Side-chain changes in a minibinder against a Spo0A homolog

A site that mixes aromatic and aliphatic side chains with polar groups and exposed backbone poses a double problem: a binder must cover the greasy surface without leaving buried polar atoms unpaired. Here such a site spans helix, strand and loop on the stage 0 sporulation protein A homolog from Clostridiaceae, and the binder is a helical protein of 63 residues.

Target sequence: MESLKFAIGDENKRNIGIIRNILVSRGHTISCEEDEGPSLMRKIRSLAPDFVIVSYNMPGMKGLEVARIAQQDKLAPVLLTADSTHDIFVGSMGNEYYPYIIKPISEVQLLSTIEFVYNSFIHLKTLEGEITELKSTLETRKLVERAKGILIDSYNMKEKDAFRYLQKRSMDECKPVIEIAKRIIEKSKNIK

Starting binder: MNKEELETALREKVEELEIAVRSNPELAQLVQQDIHSLFWAAQLQGLTRQIRYFQRQVERVLN

Predicted structure:
């Protein structure tokens, strides 16, 4: 696993020190160490850490809330630390699941859980990127076909001439073909 | 980890939990943490039915 930037939140500075020492010993860096939820959340937004470790019992804003916001806003993967009450996490979360470990912090468990969580988060981000790119490609194809149809039907072009026209306008104006297609579609709404 | 790998891992962890609950409470706690992390990963992939199924199995093992 590559070196990562961590944000650590725990109400007990001893736990922060333990986590810091484990992470630094593995070549990671610490972006911030906070003992209150709101200050941690501000640092997560401003410093954009690669990973967040936060205690469930953070003053001001509970660790669960930090985890929920970070997940919803896709800021960083989050690992919760808790004292013992797994029923609070399972029962009170409903259908929302967040990774957690129980204190005292075990080096082996901390590192193995971080690896799983980070890899899962990166995997999701990669898949989302691929879906977005595929959707963009599909949308371009759909709009180009609509624009070709308009050129054929409304401007009496042959199919190959309509396609060639779109390509030529794209090159001449130095704009993506999708922008040319969008313009033709928009103009057809206003043309008699 | 894809859907099939997640399901396999969950099945294996539930089996580990069943054994651990009877003989090693500390190990059972660690297995439960692993299951929760797998549920989180499954949730990211929208595997709601699989999560519900395995959550029910976990509840049966713990009761």
């Amino acid at each position: 696993m590559e070196s990562l930037k961590f944000a650590i939140g725990d109400e007990n500075k001893r736990n922060i020190g333990i986590i810091r020492n484990i992470l630094v010993s593995r070549g990671h860096t610490i972006s911030c160490e906070e003992d209150e939820g709101p200050s941690l959340m501000r640092k997560i937004r401003s410093l954009a850490p690669d990973f967040v470790i936060v205690s469930y019992n953070m003053p001001g804003m509970k660790g669960l809330e930090v985890a929920r916001i970070a997940q919803q806003d896709k800021l960083a993967p989050v690992l919760l630390t808790a004292d013992s009450t797994h029923d609070i996490f399972v029962g009170s979360m409903g259908n929302e699941y967040y990774p957690y470990i129980i204190k005292p912090i075990s080096e082996v468990q901390l590192l193995s859980t971080i690896e799983f969580v980070y890899n899962s988060f990166i995997h999701l981000k990669t898949l989302e990127g691929e879906i977005t790119e595929l959707k963009s490609t599909l949308e371009t194809r759909k709009l180009v076909e609509r624009a070709k149809g308009i050129l054929i039907d409304s401007y009496n072009m042959k199919e190959k001439d309509a396609f060639r026209y779109l390509q030529k306008r794209s090159m001449d104006e130095c704009k993506p073909v999708i922008e040319i297609a969008k313009r033709i579609i928009e103009k057809s709404k206003n043309i008699k | 980890m894809n859907k099939e790998e997640l399901e396999t891992a969950l099945r294996e962890k539930v089996e580990e939990l069943e054994i651990a609950v009877r003989s090693n409470p500390e190990l059972a706690q660690l297995v439960q943490q692993d299951i929760h992390s797998l549920f989180w990963a499954a949730q990211l992939q929208g595997l709601t039915r699989q999560i519900r199924y395995f959550q029910r199995q976990v509840e049966r093992v713990l009761n």

All structures and outcomes here are computed, and none comes from an experiment. Residues belong to the binder unless marked as the target's.

Relative to the starting design, Q33I with Q43N greatly weakens the predicted association. Both sit on the second helix, which forms most of the interface. Q33 hydrogen-bonds to target Q109 and the backbone of target I102; isoleucine finds nonpolar neighbours but cannot make these bonds. The shorter N43 loses the bond to the target Y97 backbone. Either loss could account for the result, and neither change is kept.

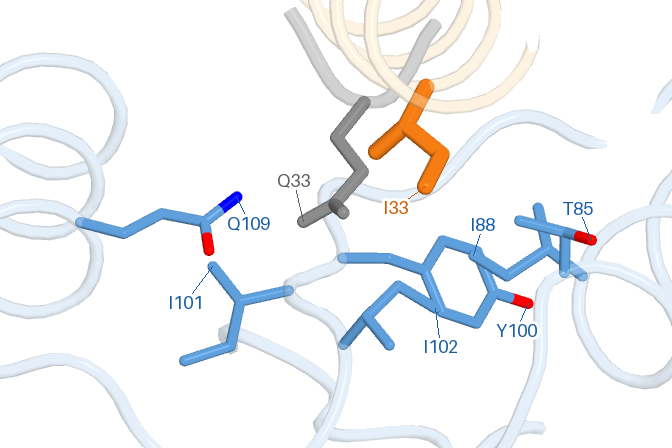
Q33I beside target Y100, I102 and Q109, with the old side chain gray, the new one orange and target residues blue. Each close-up shows one of several predicted models, with close polar atoms joined by dashes; the text goes by what most predictions agree on, which may be fewer bonds.

With F39Y, Q43E and Q55M, predicted affinity stays about where it is. Y39 still rests against target Y97, while E43 gives up the backbone bond there. M55, on the third helix, closes on target Y97 as W40 and I51 leave it, so gains and losses may cancel. The starting design stays.

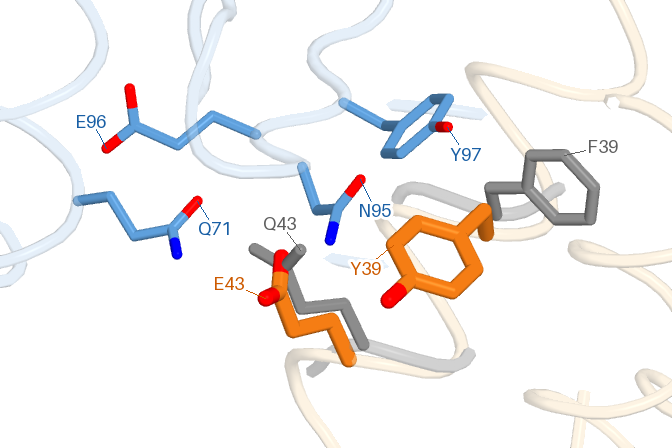
Q43E and F39Y near target N95, E96 and Y97.

The prediction for Q29L, F39Y and W40M is a large loss in affinity, and the changes are dropped. The variant has no reliable placement, so its contacts cannot be read. In the starting design, W40 lies among target Y97, Y98, P99, V117 and S120 and hydrogen-bonds to target Q71. Methionine lacks both the broad ring and its NH, making it a likely cause.

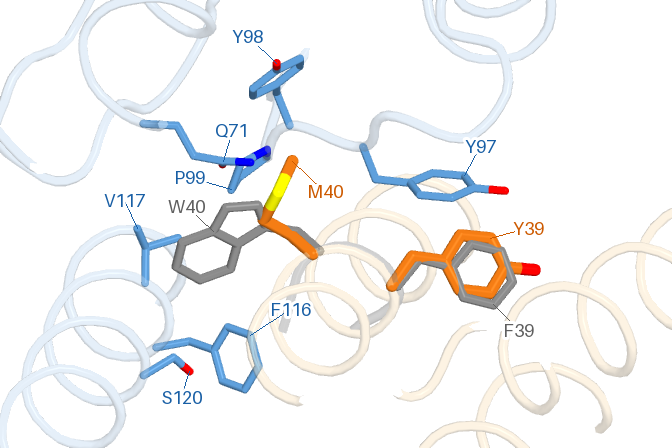
W40M and F39Y, laid onto the earlier pose, with target Q71, Y97, P99 and V117.

F39Q with Q43K against the best design so far is roughly a tie in predicted binding, and neither is adopted. Q39 still meets target Y97, which suggests that a ring is optional there. K43 bonds to the backbone of target N95 instead of target Y97, perhaps an even trade along the same loop.

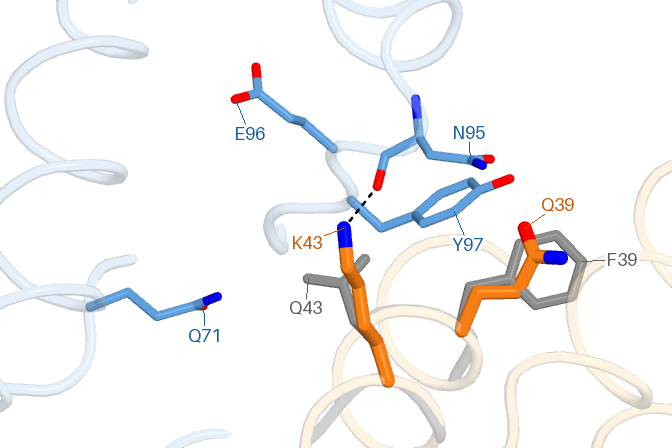
Q43K and F39Q near target N95, E96 and Y97.

Given Q33F and W40F, predicted binding drops sharply, and the starting design stands. No dependable bound structure emerges. Phenylalanine can reproduce neither the hydrogen bonds of Q33 nor that of W40 to target Q71, so aromatic bulk alone may be inadequate at one or both positions.

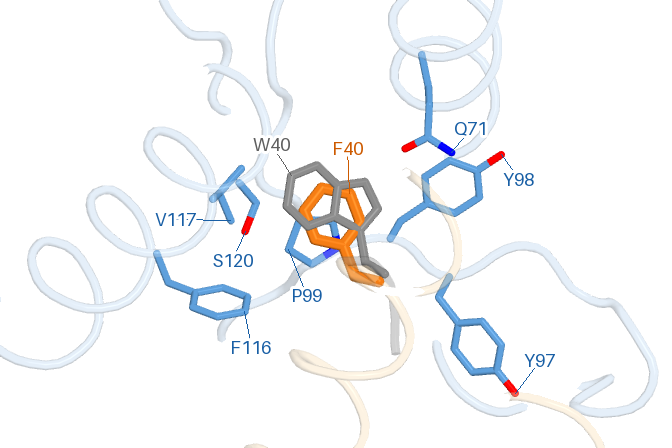
W40F among target Q71, Y97, P99, V117 and S120.

Relative to the best design so far, H36Q, L44M and Q55D strengthen the modelled association, and all are carried forward. Q36 preserves the histidine's contacts, including a bond to the target Y98 backbone. The flexible M44 keeps target L124 and also reaches target Q71, while W40 gains target F121. D55 only grazes target Y97, as Q55 does. A closer fit around W40 and M44 is a plausible source of the gain.

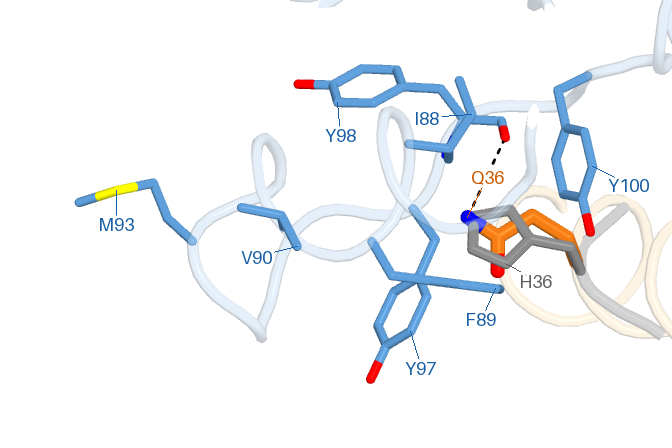
H36Q with target Y97, Y98 and Y100.

With S37M, A41Q and V61I, affinity is expected to decrease, so these are set aside. M37 adds target P99 to its contact with target F116, but Q41 only skims that phenylalanine, which A41 lies against. M1 and L38 also leave it, and W40 loses target F121. Larger side chains may hold the helix away, outweighing a new bond from D55 to target Y97. Position 61 makes no lasting contact in either form.

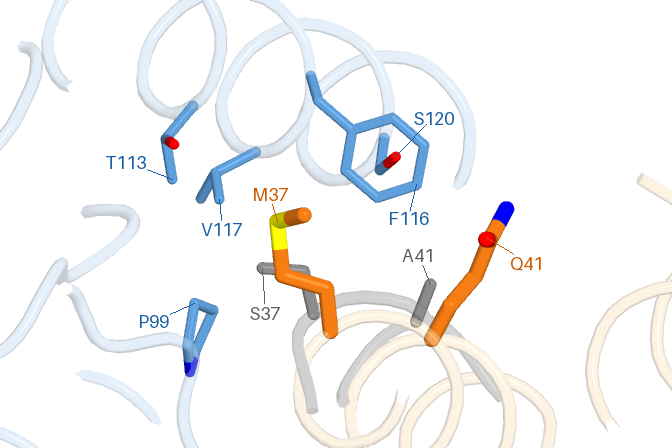
S37M and A41Q facing target P99, F116 and S120.

W40M, M44L and D55Y read as a large loss in predicted affinity and are discarded. The binder's placement becomes uncertain. L44 is tolerated in the starting design, so suspicion falls on removing the tryptophan from between target P99, V117 and F121, or on adding a bulky ring beside target Y97.

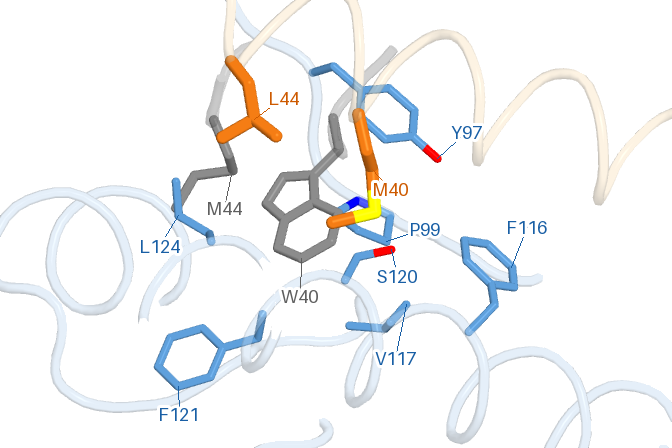
W40M and M44L with target P99, V117, F121 and L124.

For L30W and I51V against the best design so far, the predicted advantage goes to the variant, and both are retained. On the second helix, W30 lies against target Q109, which leucine scarcely reaches. On the third, the smaller V51 keeps target Y97, and D55 now contacts and hydrogen-bonds to that tyrosine. Q43 shifts its backbone bond from target Y97 to target N95, and M1 leaves target F116. The wider ring or the closer fit at the tyrosine could supply the gain.

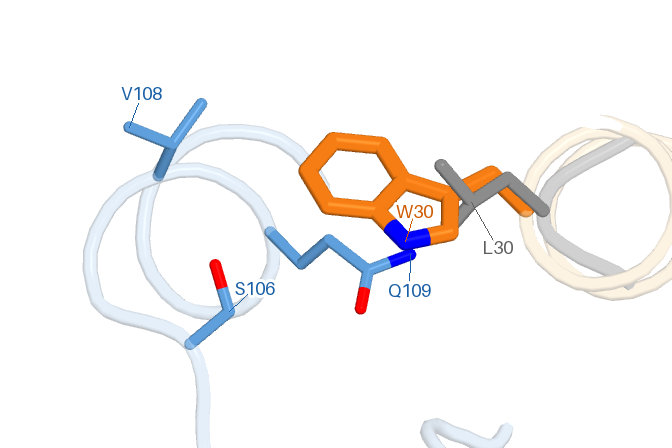
L30W near target S106, V108 and Q109.

Given L6V, Q36L and Q45R, computed binding falls steeply, and none is kept. L36 retains target Y100 but trades target Y97 for target I88, and V6, on the first helix, loses a faint contact with target F116. R45 gains hydrogen bonds to target S120 and H123, so added bonds do not guarantee improvement. Leucine may suit the nearby target backbone poorly, but the contacts do not settle the cause.

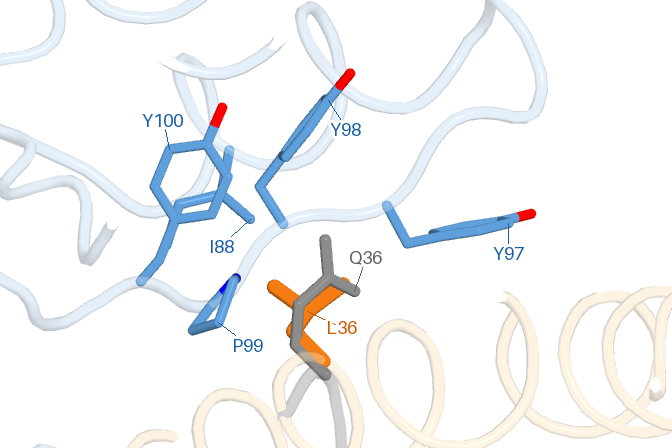
Q36L among target I88, Y97, Y98 and Y100.

Relative to the best design so far, N2D, D34Q and F39L strengthen the predicted association and are carried forward. Neither D2 nor Q34 holds a steady contact, and L39 takes the phenylalanine's place against target Y97. Q43 regains its bond to that residue's backbone, while Q33 settles against target I102 but loses its bond to target Q109. These small shifts do not clearly explain the gain.

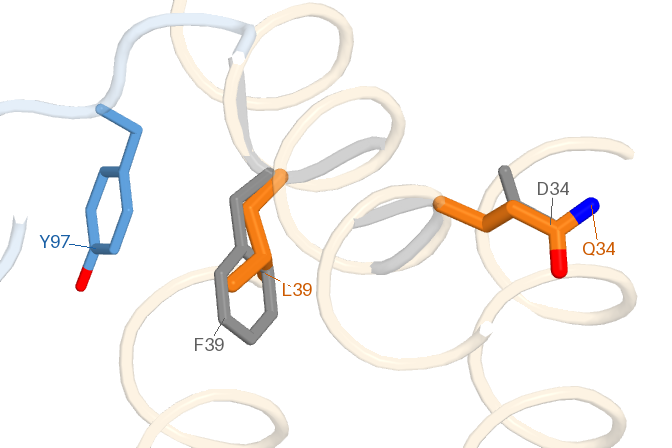
F39L and D34Q with target Y97.

With Q29L, W30Y and L39Y, affinity is predicted to decrease, and the changes are rejected. Both tyrosines keep their predecessors' partners, target Q109 and Y97. However, L29 loses the contact that Q29 makes with target I102, Q33 no longer nestles against that residue, and Q43 loses its bond to the target Y97 backbone. A looser hold on the strand and loop may be responsible.

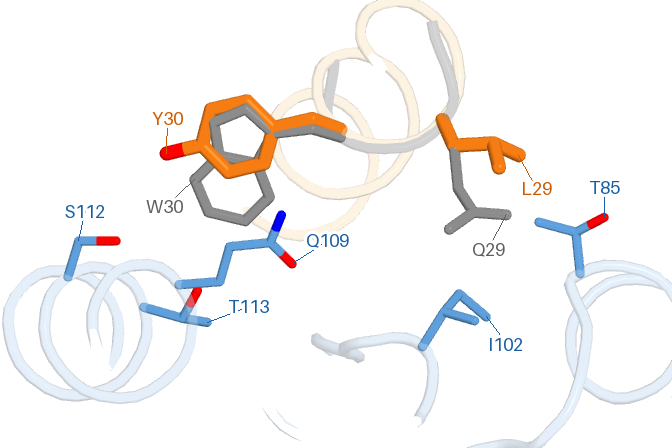
W30Y and Q29L near target T85, I102 and Q109.

The prediction for Q33R, M44Q and V51L is a large loss in affinity, with no trustworthy pose, and the best design so far stands. Arginine may be too long for the place Q33 occupies along target Y100 to I102. Q44 would also put a polar group beside target L124, and L51 adds bulk near target Y97, so the cause remains open.

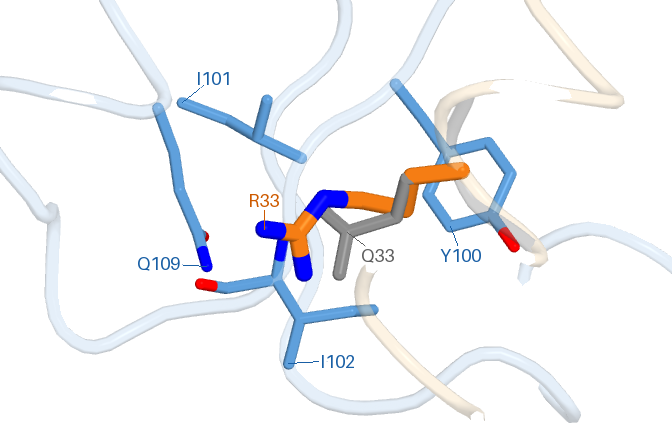
Q33R, laid onto the earlier pose, with target Y100, I101, I102 and Q109.

For S37D and D55E, the predicted advantage lies heavily with the best design so far, which is retained. E55 preserves the aspartate's interactions with target Y97. D37 still meets target F116, but W40 shifts from target F121 to target F116, and Q43 loses its bond to target N95. The likeliest cost is stripping water from a carboxylate at position 37 to set it against a nonpolar ring.

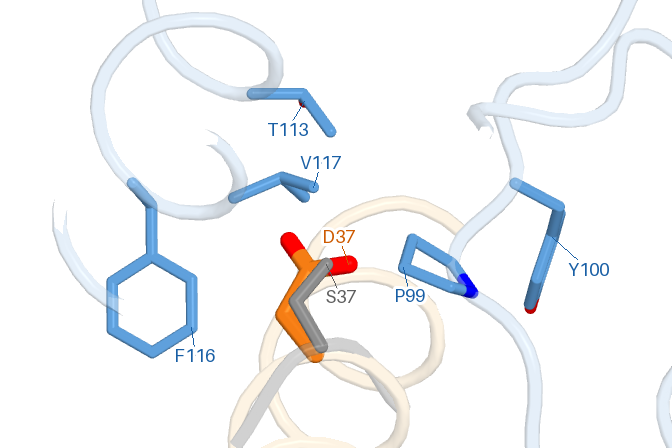
S37D facing target P99, T113, F116 and V117.

Given M44E and D55Y, modelled binding drops greatly, and neither is adopted. The pose is too uncertain to interpret. Glutamate would bring a charge to where M44 covers target L124, and tyrosine may crowd target Y97, to which D55 hydrogen-bonds.

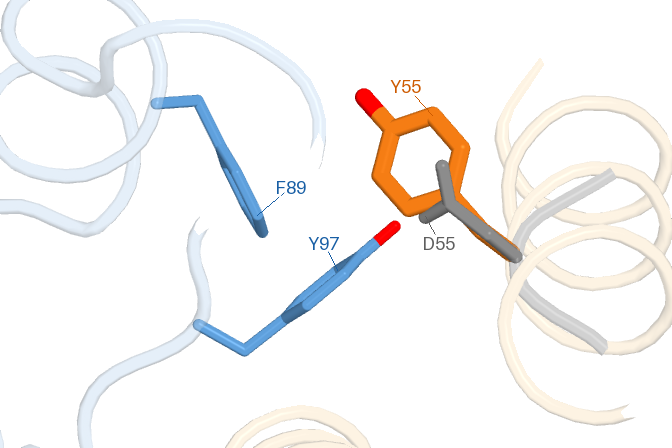
D55Y, laid onto the earlier pose, with target F89 and Y97.

The best design overall carries N2D, L30W, D34Q, H36Q, F39L, L44M, I51V and Q55D. It is predicted to bind far better than the starting design, with a confidently modelled interface.

Its sequence: MDKEELETALREKVEELEIAVRSNPELAQWVQQQIQSLLWAAQMQGLTRQVRYFDRQVERVLN

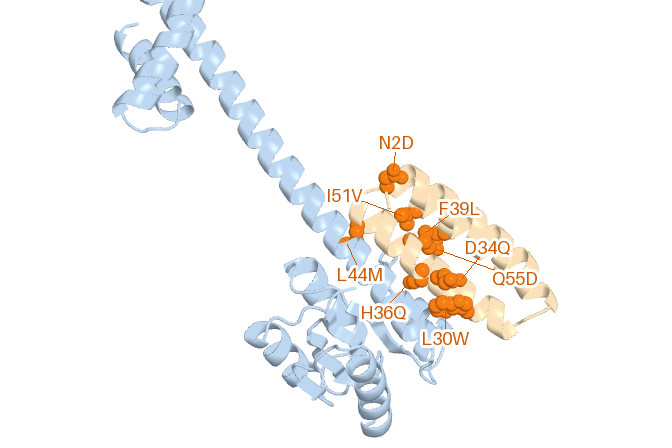
The final complex, with the target pale blue, the binder pale orange and side chains that differ from the start as orange spheres.

The predictions favor a helix that pairs nonpolar contact with hydrogen bonds to the target backbone. W40 supplies a large ring against target Y97, P99, V117 and F121 and a bond to target Q71. Q33 bonds to the target strand at I102, and Q43 to the target loop at N95 and Y97, although designs with K43 or E43 hold level. The favored design also has small, uncharged S37 and A41 beside L38 at target F116, Q29 and Q36 along the strand, W30 at target Q109 and M44 at target L124. L39, V51 and D55 surround target Y97, with position 39 accepting varied side chains.

The predictions disfavor designs that replace W40 or Q33, add bulk or charge near target F116, put leucine at 29 or 36, make 44 polar, or place tyrosine at 55. Because every design combines changes, each of these preferences remains an inference.